The binder, a nanobody, covered a surface of a bacterial DUF7700 domain-containing protein formed by a strand near the N terminus, neighbouring strands and loops, and two helical segments, one at the C terminus. All structures were computed, and the effects on binding are estimates that have not been tested experimentally. Residues are numbered sequentially along each chain, not by an antibody scheme.

Target sequence: MEKQTSSTTKSDPIIIEQAGMRMTVAHRQGVGGTDEGLTFDITTAGSENAGKRILRFDCFYKNPHYHVGPSGGLDAAHKMKEEGVKDSVRWTLTQLKTRFPSMVKEAGYEEIAERIDQQAIADQLTRLEPEILAKY

Starting binder sequence: QVQLVESGGGLVQAGGSLRLSCTASGRTFARHPMAWFRQAPGKEREFLATVPWRPGIKYYMDSVKGRFTISRDKGKNTVYLQMDSLKPEDTAVYYCTAIDIGRNGIRYWGQGTQVTVSS

The predicted pose of the binder on its target:
Amino acid sequence: MEKQTSSTTKSDPIIIEQAGMRMTVAHRQGVGGTDEGLTFDITTAGSENAGKRILRFDCFYKNPHYHVGPSGGLDAAHKMKEEGVKDSVRWTLTQLKTRFPSMVKEAGYEEIAERIDQQAIADQLTRLEPEILAKY
Amino acid sequence: QVQLVESGGGLVQAGGSLRLSCTASGRTFARHPMAWFRQAPGKEREFLATVPWRPGIKYYMDSVKGRFTISRDKGKNTVYLQMDSLKPEDTAVYYCTAIDIGRNGIRYWGQGTQVTVSS
């Protein structure tokens, strides 16, 4: 008999959509390929404005950091280690579960922020946490 | 072709220990997140633990934290799950997984190894 091969499933990004935005959670490499880890990428989802960065948390192994607001120009990443963050993934989940609308408002997307159901996002992230951690 | 081969399962009494091994084979299998899952009869697969490719934090589900230890031998492309203080509710098929991260790729699953914990 031939040996059985391993089965596969797709490791698709986790996607949560609400209030005209899309949150995508995936394991990714950083620019230049020297760092990697989980990313939480929150972008606009409207047809005319789709894909613009609202927030991005790059929970990379070496240099975890996050961005608030649209990409471009001389935006500076907020370095999680300099802010005292030791567990970037759990810290990020806590931010998203507890103050997501205020971060979206700080990012300049006040109309989207007003439509966010914080409890629903917190509940969704809690249910998905095992799958999120499995992508780490 | 990528394959994951688990070993180390078996029958053990409650309070006992087992060490599971999983070796990945395939020429592209150098840098992948690797993790353990399990599936008890009649239940969905559940994530247990993951170990990063690079130095970083290991994650464990609360049901196994403090009893199970995940580790990785990068030289042999092998991940281990040390299971201590085993309970009957740990009875399940244990699966090793790996993800090809290059293109939001595929999660590969081993065939599983049975762990049975008798009371």
């Amino acid at each position: 008999m031939e040996k059985q091969t391993s089965s596969t499933t797709k490791s698709d990004p986790i996607i949560i959509e609400q209030a005209g935005m899309r949150m995508t959670v995936a394991h990714r490499q950083g620019v230049g390929g020297t760092d990697e880890g989980l990313t939480f990428d929150i972008t606009t989802a409207g047809s005319e404005n789709a894909g613009k960065r609202i927030l991005r948390f790059d929970c990379f192994y070496k240099n975890p950091h996050y961005h608030v607001g649209p990409s471009g120009g001389l935006d500076a990443a907020h370095k999680m280690k300099e802010e005292g963050v030791k567990d970037s993934v759990r810290w990020t989940l806590t931010q998203l579960k507890t103050r997501f609308p205020s971060m979206v408002k700080e990012a300049g997307y006040e109309e989207i922020a007003e439509r966010i159901d914080q409890q629903a996002i917190a509940d969704q992230l809690t249910r998905l946490e095992p799958e999120i951690l499995a992508k780490y | 072709q990528v394959q994951l081969v688990e070993s180390g399962g078996g029958l053990v009494q409650a309070g006992g220990s087992l060490r599971l091994s999983c070796t990945a084979s395939g020429r592209t299998f150098a840098r992948h997140p690797m993790a353990w899952f399990r599936q008890a009869p009649g239940k969905e697969r559940e994530f247990l633990a993951t170990v990063p490719w690079r130095p970083g934090i290991k994650y464990y589900m609360d049901s196994v934290k403090g009893r199970f230890t995940i580790s990785r031998d990068k030289g042999k492309n092998t991940v281990y799950l040390q299971m201590d203080s085993l309970k009957p509710e740990d009875t399940a098929v244990y699966y090793c997984t790996a993800i090809d991260i290059g293109r939001n790729g595929i999660r590969y699953w081993g065939q599983g190894t049975q762990v049975t914990v008798s009371s």

Every mutation was made in the binder, on the best design so far, termed the baseline. The first mutant, I57E/Y59R, altered CDR2, where I57 lay against target D87, and Y59 hydrogen-bonded to D87 while touching target V89, R90, L133 and Y136. It was expected to bind far more weakly than the baseline and could not be placed reliably. Charges beside target D87 and R90 may have been repelled, or the lost ring may have mattered more.

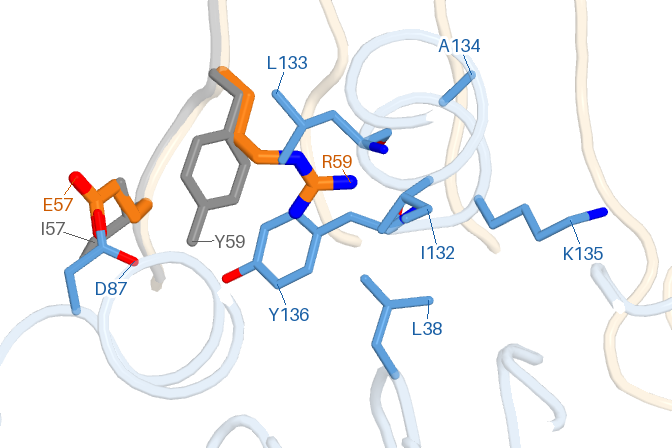
I57E/Y59R overlaid on the baseline pose near target D87, L133 and Y136, with old side chains gray, new ones orange and target residues blue. Each close-up shows one of several predicted models, with close polar atoms joined by dashes; the description keeps to bonds found in a majority of the models.

P52F/I57Q/I99V changed P52, which met target Y61 and Y136, along with I57 at target D87 and CDR3 residue I99 at target S11. The predicted outcome was a large loss of binding, with no dependable pose. Phenylalanine may have been too bulky for the proline's place, although no mutation was isolated.

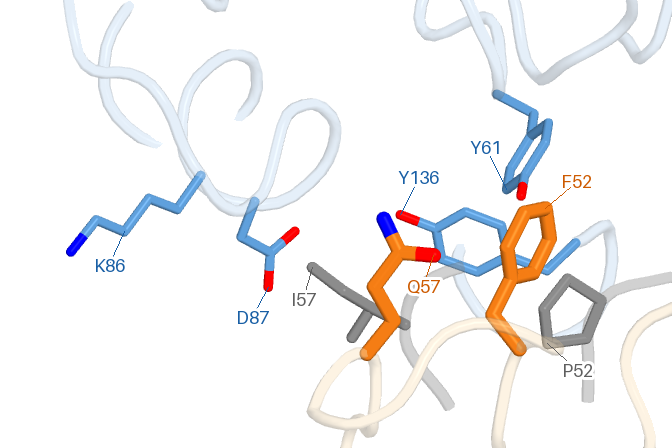
P52F and I57Q near target Y61, K86, D87 and Y136.

In A30S/I101F, CDR1 residue A30 had no lasting target contact, whereas I101 in CDR3 touched target H27. The computed verdict was favorable, and this mutant became the baseline. F101 retained H27 and reached target K135, while S30 remained uninvolved. The larger ring plausibly outweighed two lost contacts, binder F37 with target A134 and binder R54 with the target T34 backbone, but a contribution from A30S could not be excluded.

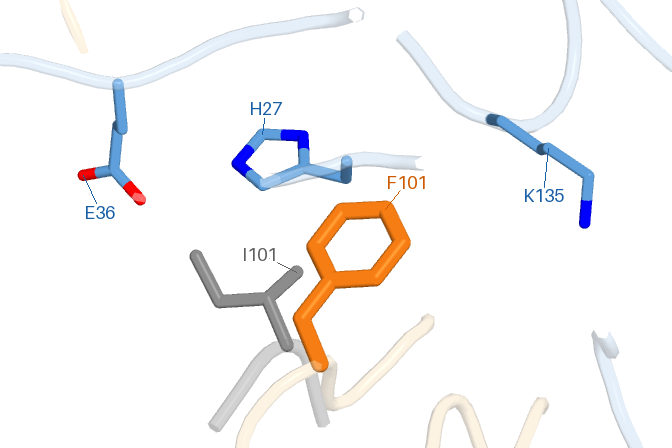
I101F beside target H27, E36 and K135.

T50R/I57L replaced the CDR2 residues resting against target Y136 and D87, respectively. It was predicted to yield a much looser binder, and its placement was uncertain. Arginine was the more drastic substitution and perhaps crowded Y136, though the two effects were not separated.

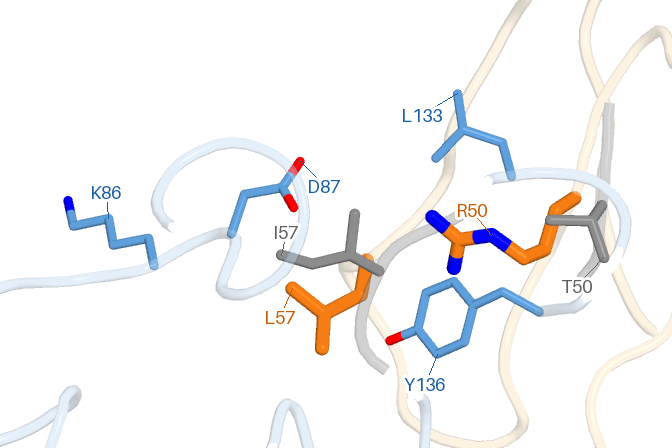
T50R/I57L with target K86, D87, L133 and Y136.

R54V removed a CDR2 arginine that touched target Y61 and lay near the like charge of target K62. After this mutation, the model showed a large loss in affinity and no reliable pose. The former contacts did not explain so severe an effect.

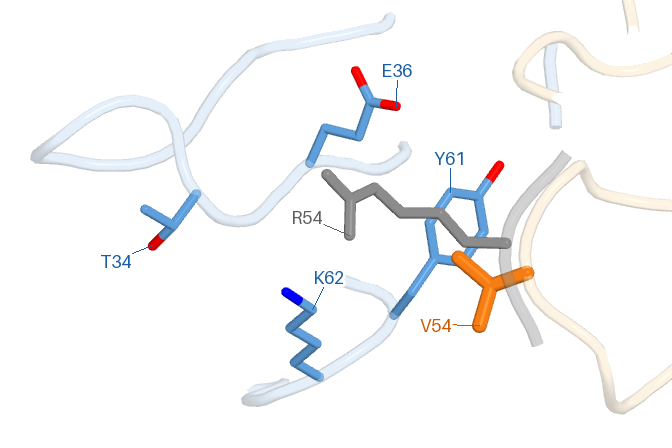
R54V near target T34, E36, Y61 and K62.

W53R exchanged a CDR2 tryptophan that hydrogen-bonded to target E36 and lay against both E36 and target Y61. It was predicted to roughly preserve affinity and was not retained. R53 formed a salt bridge with E36, possibly offsetting the loss of Y61 and of a contact between binder Q3 and target Q4.

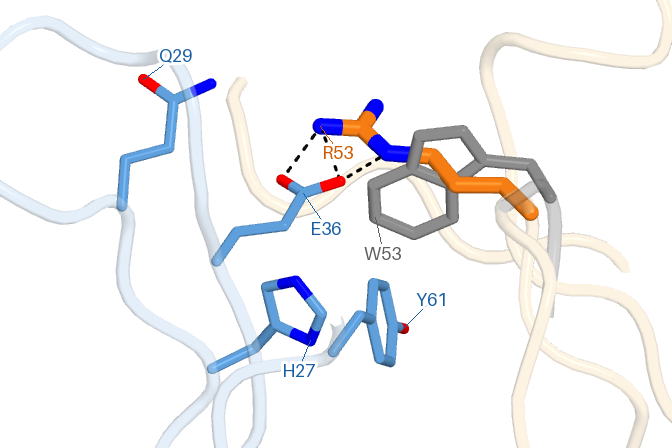
W53R among target H27, Q29, E36 and Y61.

R54M returned to the arginine beside target Y61 and K62. This mutant was expected to bind more weakly than the baseline. M54 touched both residues without charge repulsion, but binder F101 lost target K135 and binder Y108 lost target S6. These distant losses may have outweighed any local relief.

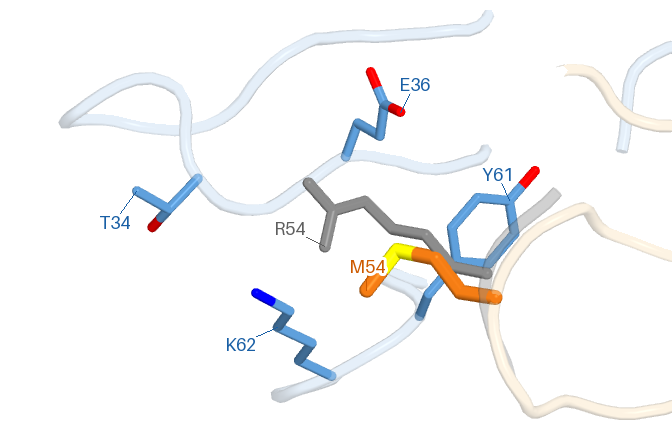
R54M with target T34, E36, Y61 and K62.

Y59Q altered only the tyrosine spanning target D87, V89, R90, L133 and Y136. The computed outcome was a large loss of binding, and the complex could not be modelled with confidence. Glutamine can hydrogen-bond but has no broad, flat face, so this result, consistent with the Y59R-containing mutant, suggested that the ring mattered.

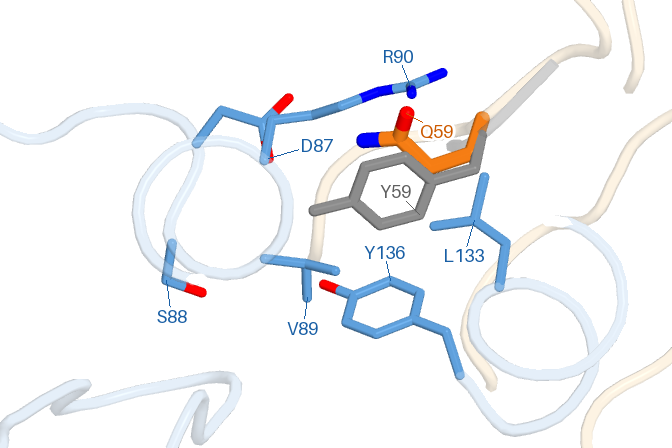
Y59Q overlaid on the baseline pose near target D87, V89, R90, L133 and Y136.

I99L changed a residue that by then only grazed target S11. The predicted verdict was favorable, and I99L joined the baseline. L99 contacted target K135, which binder F101 relinquished. Leucine branches farther from the backbone than isoleucine or valine, which may have helped it reach the lysine's aliphatic stem.

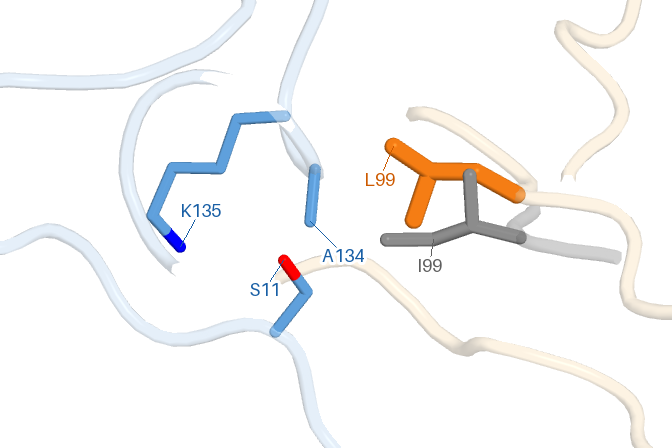
I99L near target S11, A134 and K135.

I57Q, now applied alone, replaced the isoleucine against target D87. It yielded a binder predicted to be about equivalent to the baseline and was set aside. Q57 kept D87 and added contact with target Y136, including a backbone hydrogen bond. This tolerance suggested that the earlier losses involving position 57 owed more to the accompanying mutations.

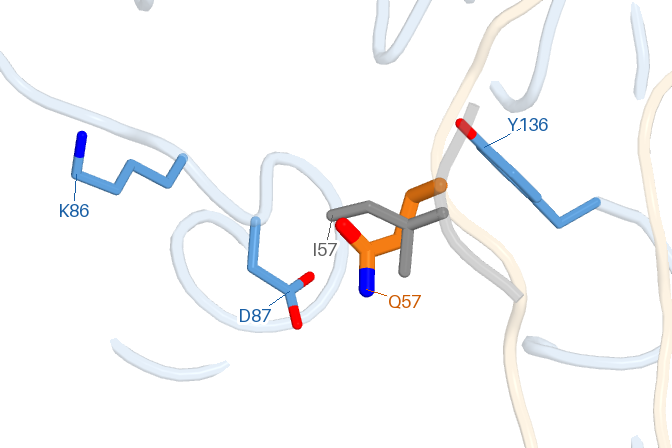
I57Q beside target K86, D87 and Y136.

G56K/N104P altered two peripheral residues, G56 in CDR2 brushing target Y136 and N104 in CDR3 brushing target S11 and D12. The model indicated a large loss in affinity, with no credible pose. Such light contacts did not account for this, but removing glycine or introducing proline could have distorted either loop.

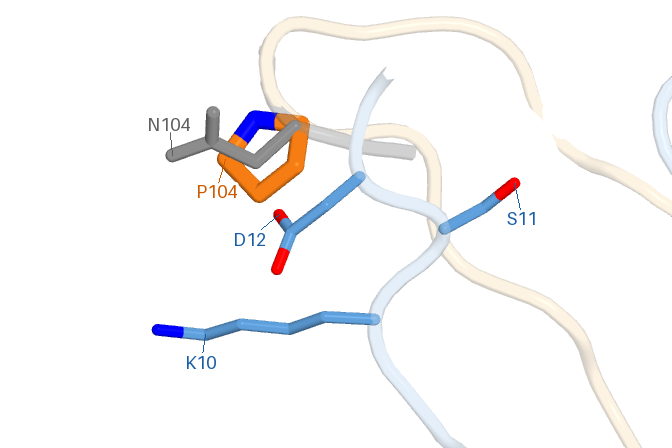
N104P near target K10, S11 and D12.

P52V replaced the proline lying against target Y61 and Y136. It was predicted to reduce affinity sharply. V52 kept only Y61, while binder T50 lost Y136, W53 lost target E36, and I57 moved from target D87 to the two tyrosines. Although binder Y60 gained a backbone hydrogen bond to target R90, the rearrangement implied that proline held CDR2 in shape, which would also fit the P52F-containing mutant.

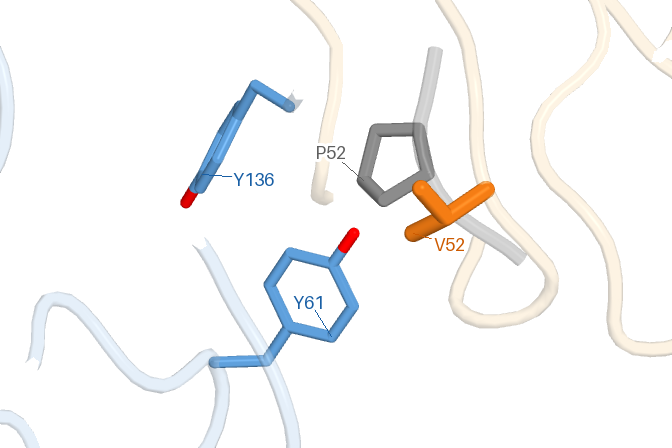
P52V with target Y61 and Y136.

R54F replaced an arginine that, in the current baseline, hydrogen-bonded to the target T34 backbone, formed a salt bridge with target E36, and touched target Y61 and K62. Binding was expected to be on par with the baseline, which was kept. F54 contacted only Y61 and K62. Its broad ring and the relief of repulsion may have compensated for the polar bonds better than methionine or valine had.

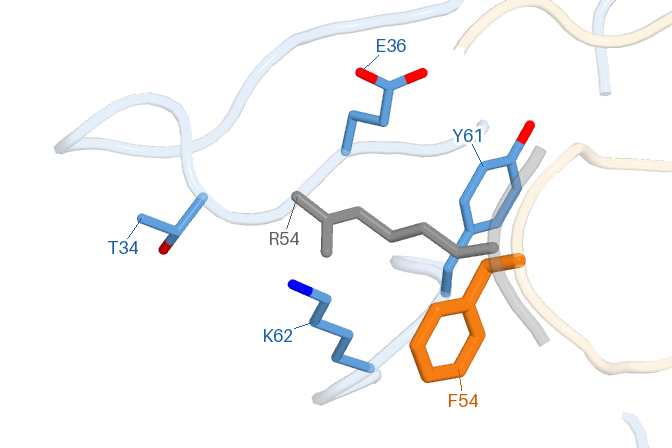
R54F near target T34, E36, Y61 and K62.

P33S/R54V/G105Q altered that same arginine, CDR1 residue P33 against target Y136, and CDR3 residue G105, whose backbone bonded to that of target S11. The predicted outcome was a gain in binding, and all three mutations entered the baseline. Q105 kept the S11 bond and added one to the target H27 backbone, while V54 touched only target Y61 and S33 merely grazed Y136. Binder R31 engaged target E36, Y60 bonded to target R90, and I106 reached target K10. Since R54V alone had fared so poorly in an earlier background, its effect apparently depended on context, with R31 perhaps replacing the arginine at E36. No single mutation could be credited.

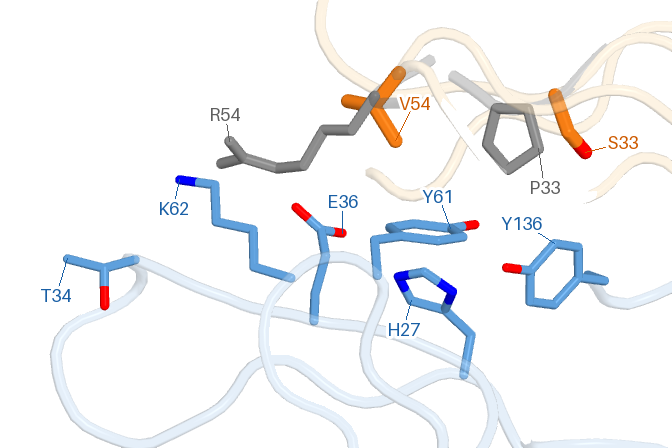
R54V and P33S among target H27, T34, E36, Y61, K62 and Y136.

G26H changed a CDR1 glycine with no persistent target contact. The computed verdict was neutral, and the baseline stood. H26 likewise made no lasting contact, presumably because it lay outside the interface.

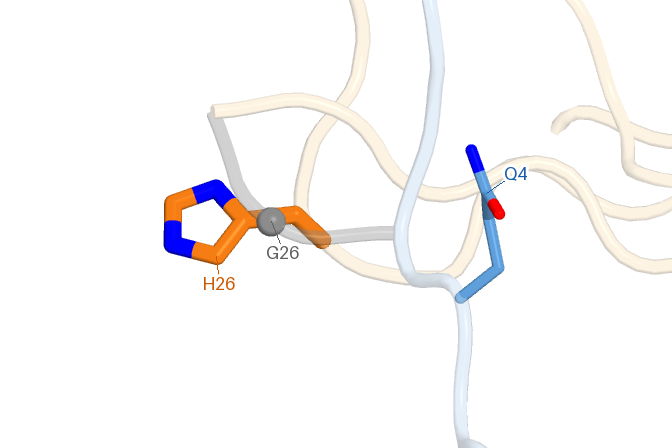
G26H near target Q4.

R31E/Q105S altered the arginine salt-bridged to target E36 and the glutamine bonded to the backbones of target S11 and H27. It was predicted to yield a looser binder. E31 made no stable contact, and S105 kept S11 but not H27. Binder Y59, Y60 and I106 also lost interactions, despite gains by S33 and F101. Charge reversal beside E36 and the shorter reach of serine were both plausible causes.

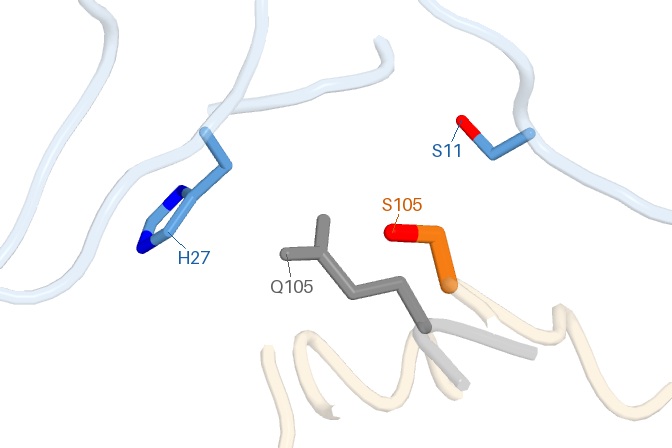
Q105S with target S11 and H27.

S33G/Y108S shortened S33, which skimmed target Y136, and CDR3 residue Y108, which rested on target T8. The model showed a loss in affinity relative to the baseline. G33 had no consistent contact, and S108 only brushed target S7 and T8. Binder R31 lost its packing against target E36, and backbone-mediated bonds to target V89 and R90 disappeared. Either the missing ring or a more flexible CDR1 could have been responsible.

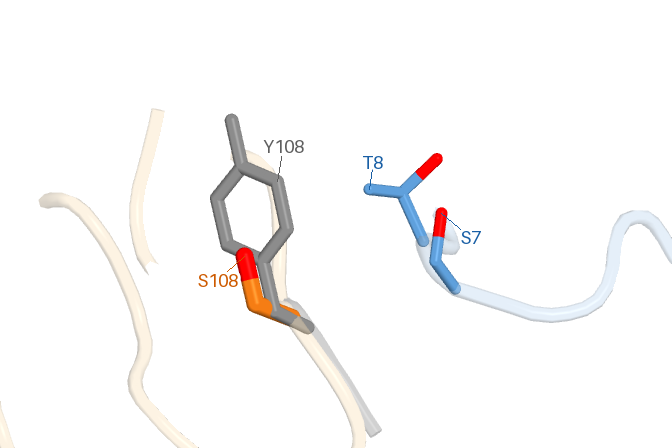
Y108S beside target S7 and T8.

The best design therefore carried A30S/P33S/R54V/I99L/I101F/G105Q. It was predicted to bind far better than the starting nanobody, through a confidently modelled interface.

Final binder sequence: QVQLVESGGGLVQAGGSLRLSCTASGRTFSRHSMAWFRQAPGKEREFLATVPWVPGIKYYMDSVKGRFTISRDKGKNTVYLQMDSLKPEDTAVYYCTALDFGRNQIRYWGQGTQVTVSS

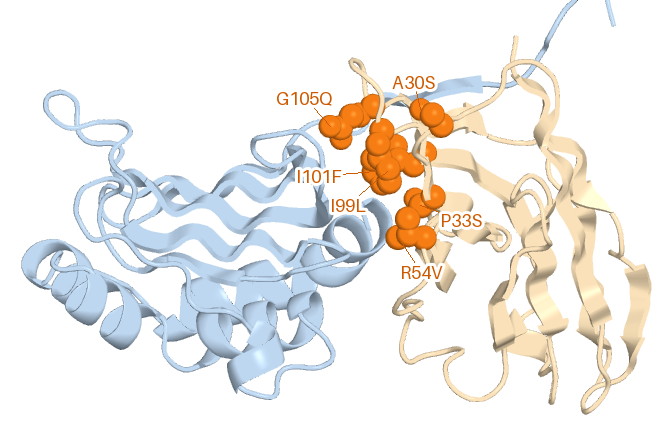
The final complex, with the target pale blue, the binder pale orange and side chains differing from the start as orange spheres.

Taken together, the predictions favored a binder that paired its backbone with the target's N-terminal strand, through positions 105, 107 and 109 at target S11, T9 and S7, and laid nonpolar F47 and M61 against the C-terminal helix. In CDR2 they favored tyrosine at 59, spanning target D87 to Y136, and proline at 52, against target Y61 and Y136. In CDR3 they favored leucine at 99 near target K135 and, less certainly, aromatic residues at 101 and 108 and glutamine at 105. Target E36 appeared to suit a hydrogen-bond donor or positive charge, as at binder positions 31 and 53. Glutamine at 57 and histidine at 26 were tolerated, whereas position 54 depended on its context. The predictions argued against replacing P52 or Y59 and, on the weaker evidence of combined mutations, against arginine at 50, an acid at 31, and lysine at 56 together with proline at 104.